Q: The target is the tRNA(Arg) A34 adenosine deaminase TadA from Granulicella.

Target sequence: MTTIPTDETYLASVIRFTMKSMTTKTPVPFGALIVETATGKPLIKALNAVAAENDPSSHAELRTVRKACKKLAKKGKGRSLKGYTMYSTCEPCAMCMANILWSGLDRVVYGATIDDANRHCNQIKIPAREVSTRSDMPCIVDGPLLRDEAYALFTHPNMLKVFEQWKSGPRTLKKAAKKGKA

Starting minibinder: SKSIEELFVDVFIQSDDDGDNDLVNEIADLIIAIDNGEDRAENYRKAKALLRKIKDPAIRDFLDELLDFEAADQ

The two are predicted to dock like this:
Amino acid sequence: MTTIPTDETYLASVIRFTMKSMTTKTPVPFGALIVETATGKPLIKALNAVAAENDPSSHAELRTVRKACKKLAKKGKGRSLKGYTMYSTCEPCAMCMANILWSGLDRVVYGATIDDANRHCNQIKIPAREVSTRSDMPCIVDGPLLRDEAYALFTHPNMLKVFEQWKSGPRTLKKAAKKGKA
Amino acid sequence: SKSIEELFVDVFIQSDDDGDNDLVNEIADLIIAIDNGEDRAENYRKAKALLRKIKDPAIRDFLDELLDFEAADQ
Repeated sequence: MTTIPTDETYLASVIRFTMKSMTTKTPVPFGALIVETATGKPLIKALNAVAAENDPSSHAELRTVRKACKKLAKKGKGRSLKGYTMYSTCEPCAMCMANILWSGLDRVVYGATIDDANRHCNQIKIPAREVSTRSDMPCIVDGPLLRDEAYALFTHPNMLKVFEQWKSGPRTLKKAAKKGKA
Repeated sequence: SKSIEELFVDVFIQSDDDGDNDLVNEIADLIIAIDNGEDRAENYRKAKALLRKIKDPAIRDFLDELLDFEAADQ
């Protein structure tokens, strides 16, 4: 490719990819895409699969890094993501940012912020940029970009239903215990 | 309208198959080379051969149409 698409183009694409989940059984607001920086060629994409895999580490960013490394290894290119850029619908949490740093990824661009996500679900409130700057393995952290478009993933009606289900579980059990007191 | 490169990002996002994703990237390089006037006949032949390997028929048909459009523009 002689002309590399803009950051906005890639981020809008991963937002659209993630939006497709809203009509599935597992709506998620988190998706990621890894692109080879010098060529603009997309390598791999993934959604959050915490619920589907019963694995609290199965965040979109982490899954995308794992899949990228496996794909490169199959091609005999090792497992380093040096020379690659990630586009993520949301600012990586500290777990994912640490995973990104260990992968050697050059750069991550994100849409919505941790604060945006925290309006709807629990977050580790450590900025991705702070994790990166305190590391021996620096990664450029750019964002927010297309924040309003990315935030629409969190406010989609089907996603809001999922967030309410997460809030209801422990409270519902707590209310039933009080009501059933004899 | 979208650039040819932007169209290829969209095709990649649509595909659920890793093998097809790799083929999409290879075909994209050939179509861009054809658009730039580079080895048009040979790159057309190579792109057609790769298209037969695409599993998703919607992606294959779209890329085939785009290839023929670019090859006709001489």

A: Every structure and effect described here comes from a computer prediction, not a measurement.

Q: The binder's F12, in helix 1, rests against target L33, P42, L43, I44 and K45, while its A41, in helix 3, has no steady contact. With F12->L/A41->P, would predicted binding get stronger?

A: No, it would stay about the same, so the starting design remains the baseline. L12 keeps a backbone hydrogen bond to target K45 but packs only against P42, and binder P41 makes no lasting contact. The binder's V9, D10 and I13 gain contacts while its E5 and E6 lose some, so the changes may cancel.

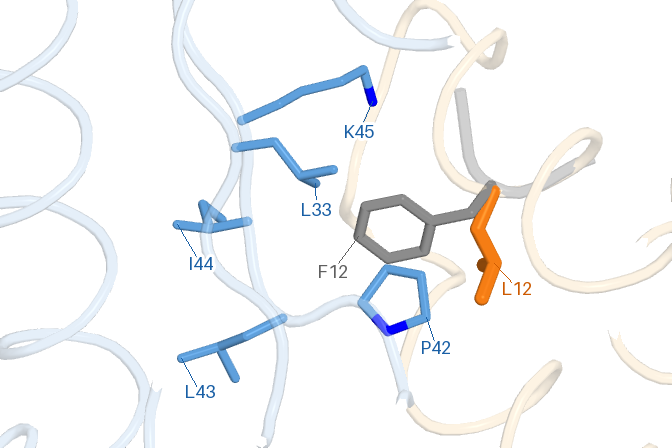
F12->L beside target L33, P42, L43, I44 and K45, with the old side chain gray, the new one orange and target residues blue. These views use one predicted model apiece and draw its polar contacts as dashes; some don't hold up in repeat predictions, and the text doesn't count them.

Q: Binder E6, in helix 1, packs against target T9 and hydrogen-bonds to it. How would E6->I change the modelled engagement?

A: It weakens it, and no reliable placement emerges. Isoleucine's side chain cannot hydrogen-bond, so this spot may prefer a polar group.

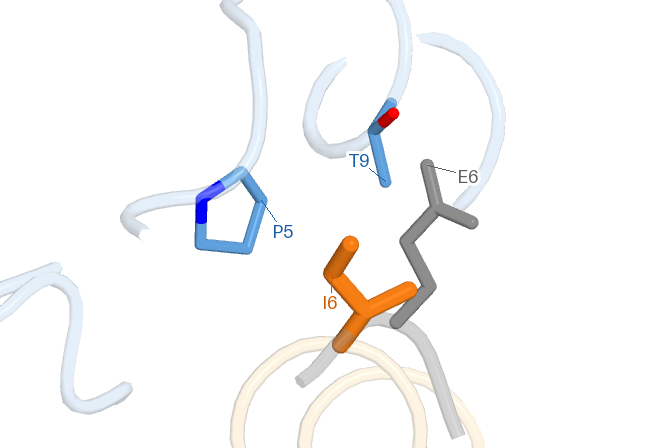
E6->I with target P5 and T9.

Q: Besides E6 on target T9, the binder has D29, in helix 2, salt-bridged to target K41. Is E6->T/D29->W predicted to bind more tightly than the baseline?

A: No, far less tightly, with an uncertain pose. Threonine may be too short to replace glutamate, and tryptophan removes the charge facing the lysine. Either could be responsible.

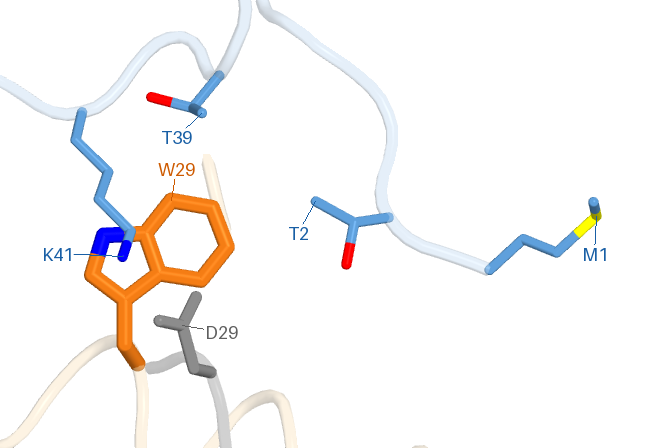
D29->W with target M1, T2, T39 and K41.

Q: Binder F12 covers the target patch around L33 and P42, and binder K48, in helix 3, has no steady partner. Is F12->L/K48->R predicted to at least match the baseline?

A: No, it falls short, and its position on the target is unclear. The earlier mutant with L12 held level, so leucine alone is no sure explanation, and the contacts offer no other.

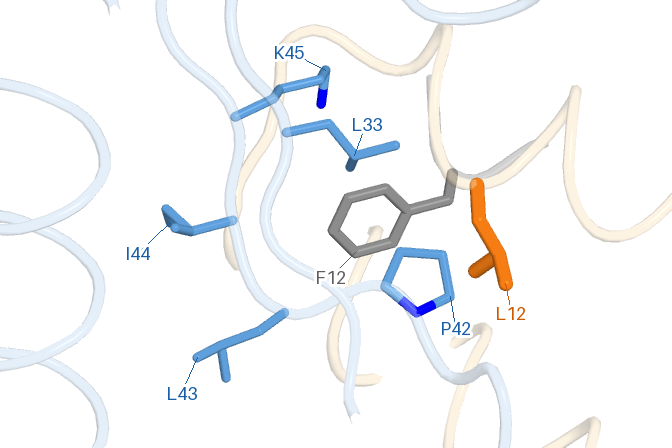
F12->L with target L33, P42, L43, I44 and K45.

Q: In binder helix 1, F8 has no lasting contact and Q14 only grazes target K20. Could F8->Y/Q14->E give a tighter hold in the model?

A: No, a looser one. Y8 packs against target P42 and E14 forms a salt bridge with K20. Both look helpful, so the contacts don't account for the drop.

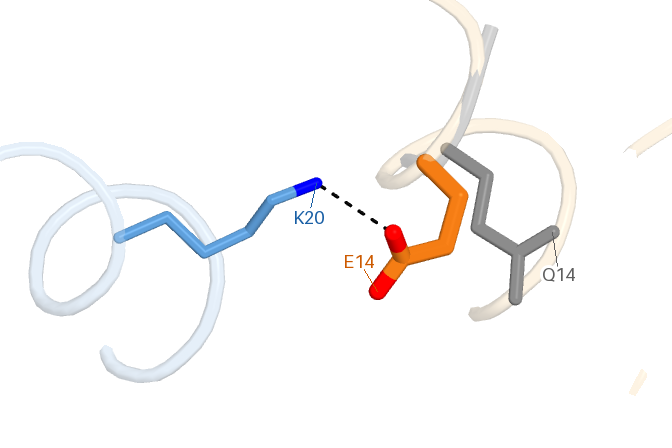
Q14->E with target K20.

Q: Briefly, what does F8->D, at that same non-contacting binder position, do to predicted binding?

A: It impairs it severely, leaving no dependable pose. The phenylalanine may support the binder's own fold, and aspartate is both charged and poorly suited to helices.

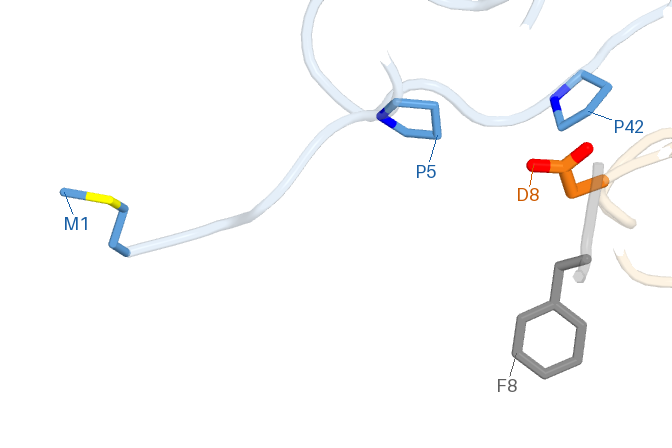
F8->D with target M1, P5 and P42.

Q: The binder's loop residue S15 makes a backbone hydrogen bond to target K45, and its D29 pairs with target K41. Would S15->H/D29->E strengthen computed binding?

A: No, it would weaken greatly, and the model cannot place the binder with confidence. Histidine might crowd the loop, or glutamate's extra length might suit the site poorly despite the preserved charge.

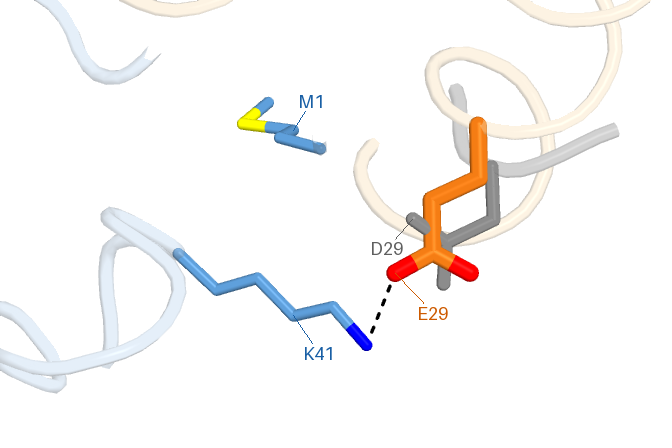
D29->E with target M1 and K41.

Q: Next to F12 and its patch around target P42, binder I13 leans on target S13 and F17. How would F12->M/I13->V change predicted engagement?

A: It strengthens it, and this mutant becomes the baseline. M12 packs only on target P42 and retains the backbone bond to K45. V13 touches target S13 and L33 and adds its own backbone bond to K45, while binder D10 and Q14 gain hydrogen bonds to target S13. The slimmer side chains may let helix 1 settle closer, though neither swap can be credited alone.

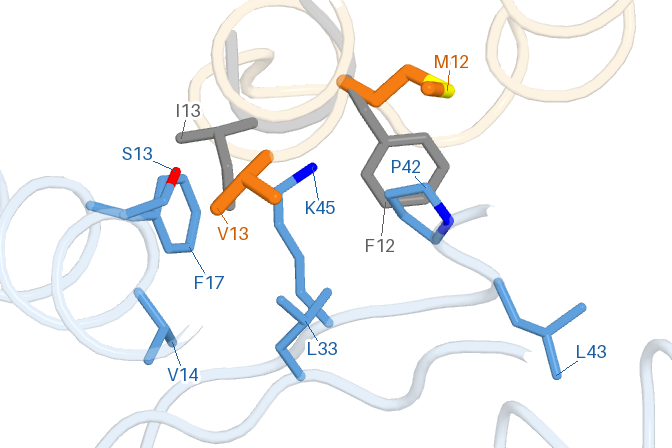
F12->M/I13->V with target S13, V14, F17, L33, P42, L43 and K45.

Q: In binder helix 2, D18 now touches target I44 and salt-bridges K45 and K67, while N25 rests on target K41. Is D18->N/N25->R expected to bind more tightly?

A: No, far less tightly. The binder adopts a different pose in which neither new residue keeps a steady contact. Removing an acid and adding a base probably suits this lysine-rich surface badly.

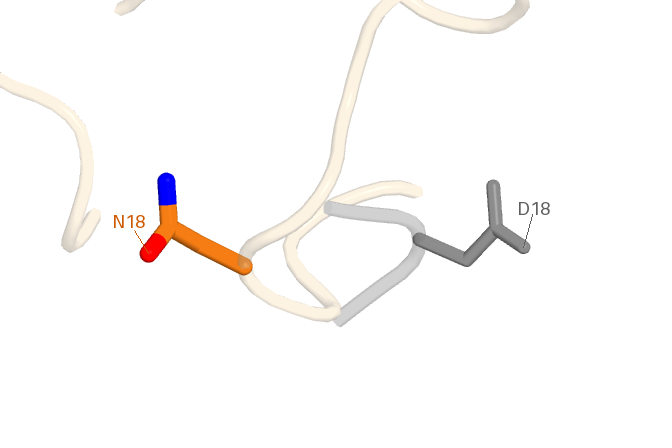
D18->N, with the old binder laid onto the new pose and no target residue close enough to be drawn.

Q: Binder E6 touches target P5 and hydrogen-bonds to T9, and the binder's loop residue D16 just brushes target F17. Does E6->Q/D16->Y at least equal the baseline in the predictions?

A: No, it falls far short, with no trustworthy pose. Glutamine can still hydrogen-bond, but both swaps remove negative charge, which may matter against this basic face. Tyrosine could also disturb the loop.

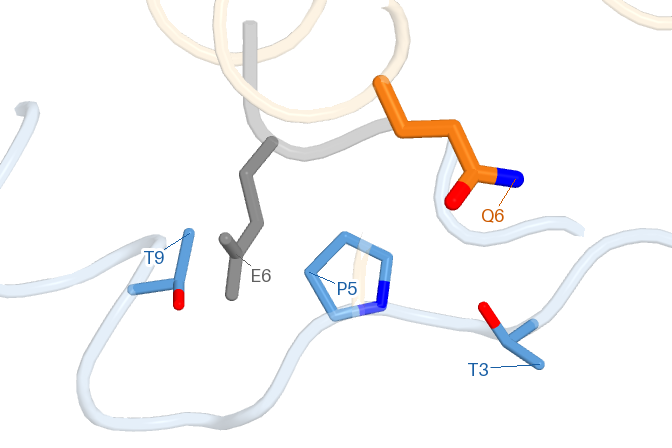
E6->Q, laid onto the earlier design's pose, with target T3, P5 and T9.

Q: The binder's K2, in its opening loop, lies near the like-charged target R16, and its V13 sits against target S13 and L33, its backbone bonded to K45. Could K2->E/V13->W tighten the modelled hold?

A: No, the hold is much looser and the pose uncertain. Glutamate should relieve the repulsion, so the likelier cause is tryptophan overfilling valine's space, although the swaps are not separated.

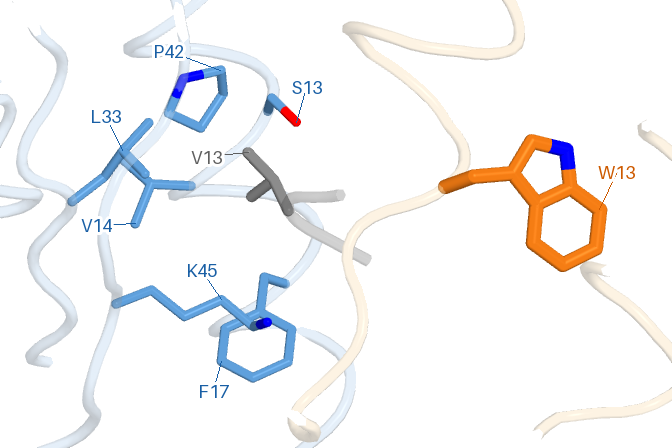
V13->W, laid onto the earlier design's pose, with target S13, V14, F17, L33, P42 and K45.

Q: Binder M12 packs against target P42 and bonds to K45 through its backbone. In short, M12->W and predicted binding?

A: It improves it, giving a new baseline. W12 spans target L33, P42, L43, I44 and K45 and keeps the backbone bond. Binder V9 also reaches target P5, and V13 reaches F17, while binder D18 and N25 lose their packing on I44 and K41. The broad ring probably covers this largely nonpolar patch better than methionine does.

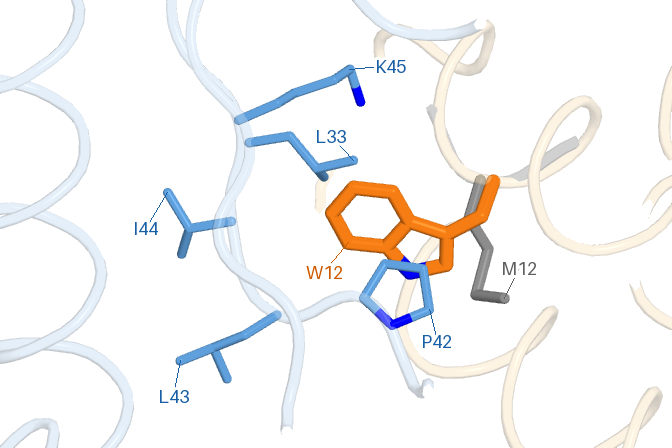
M12->W with target L33, P42, L43, I44 and K45.

Q: With binder W12 across that patch and D29 paired with target K41, would W12->Y/D29->E make predicted binding stronger?

A: No, much weaker. Y12 hydrogen-bonds to the backbone of target L43 and I44 and keeps the K45 bond, but packs only on P42 and L43. E29 still bridges to K41. Lost coverage may contribute, yet leucine and methionine also covered little without such a drop. Since E29 appears in another much weaker mutant, it stays under suspicion too.

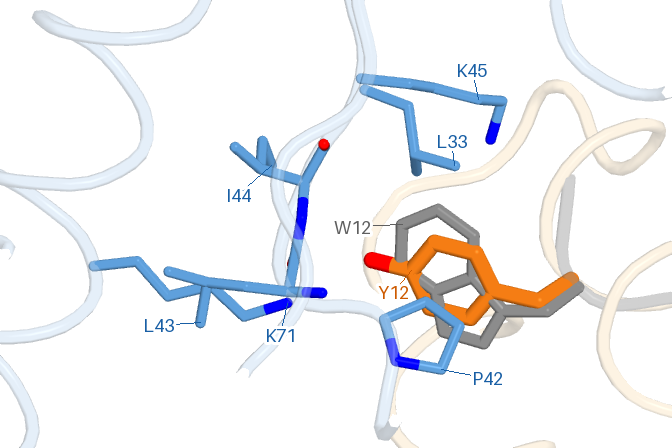
W12->Y with target L33, P42, L43, I44, K45 and K71.

Q: Binder D18 now has no steady contact, and neither does F69 in helix 4. What would D18->E/F69->R do to computed engagement?

A: It strengthens it, and both swaps enter the baseline. E18 forms a salt bridge with target K67, plausibly because of its longer reach. R69 makes no lasting contact, though an indirect contribution remains possible.

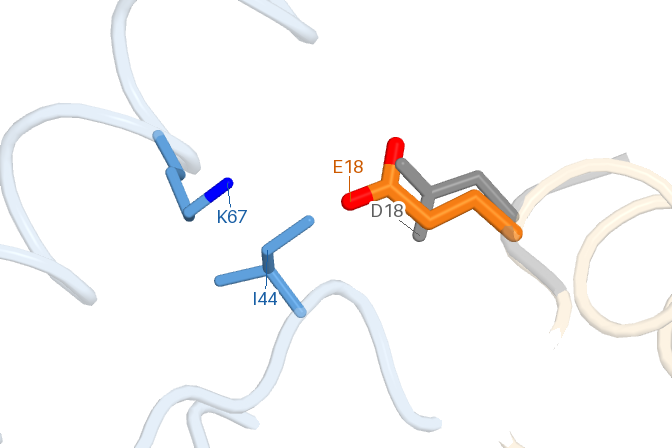
D18->E with target I44 and K67.

Q: Binder E5, in helix 1, lies against target T3 and P5. Is E5->Q predicted to bind more tightly than the baseline?

A: No, about as tightly, so the baseline stands. Q5 touches only target P5, which suggests that neither the charge nor the T3 contact matters much here.

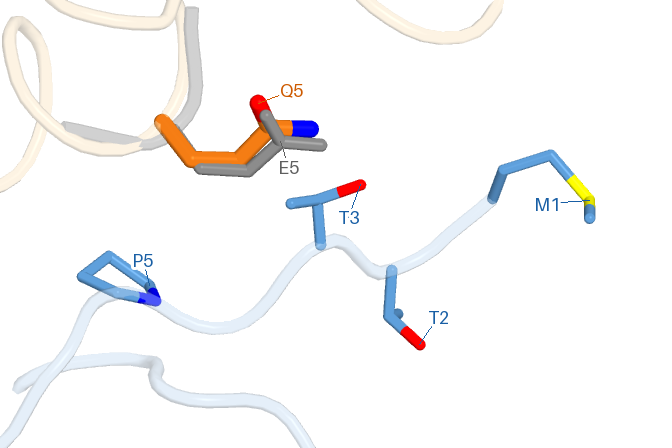
E5->Q with target M1, T2, T3 and P5.

Q: Which design comes out best overall?

A: The one carrying F12->W/I13->V/D18->E/F69->R, which has a confident modelled interface and is predicted to bind far better than the start.

Final sequence: SKSIEELFVDVWVQSDDEGDNDLVNEIADLIIAIDNGEDRAENYRKAKALLRKIKDPAIRDFLDELLDREAADQ

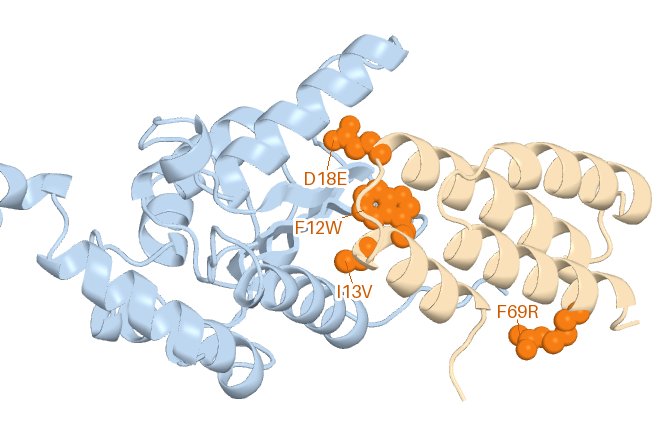
The final complex, with the target pale blue, the binder pale orange and the side chains that differ from the start as orange spheres.

Q: What does this target want from a binder?

A: The predictions favor a broad nonpolar side chain at binder position 12, with tryptophan covering target L33 and P42 through K45. Beside it they favor a compact residue such as valine at 13, with the backbone of binder residues 12, 13 and 15 hydrogen-bonding to target K45.

Around that core, the favored design is polar and acidic. Binder E6 rests on target P5 and T9, D10 engages S13 and R16, and Q14 hydrogen-bonds to S13 and K20. In helix 2, binder E18, D22 and D29 pair with target K67, K71 and K41, respectively. Binder position 5 accepts glutamate or glutamine.

The single swaps argue against isoleucine at binder position 6 and aspartate at 8. Less certainly, the paired swaps argue against bulk at 13, replacing D29, and making helix 2 more positive where it faces the target's lysines.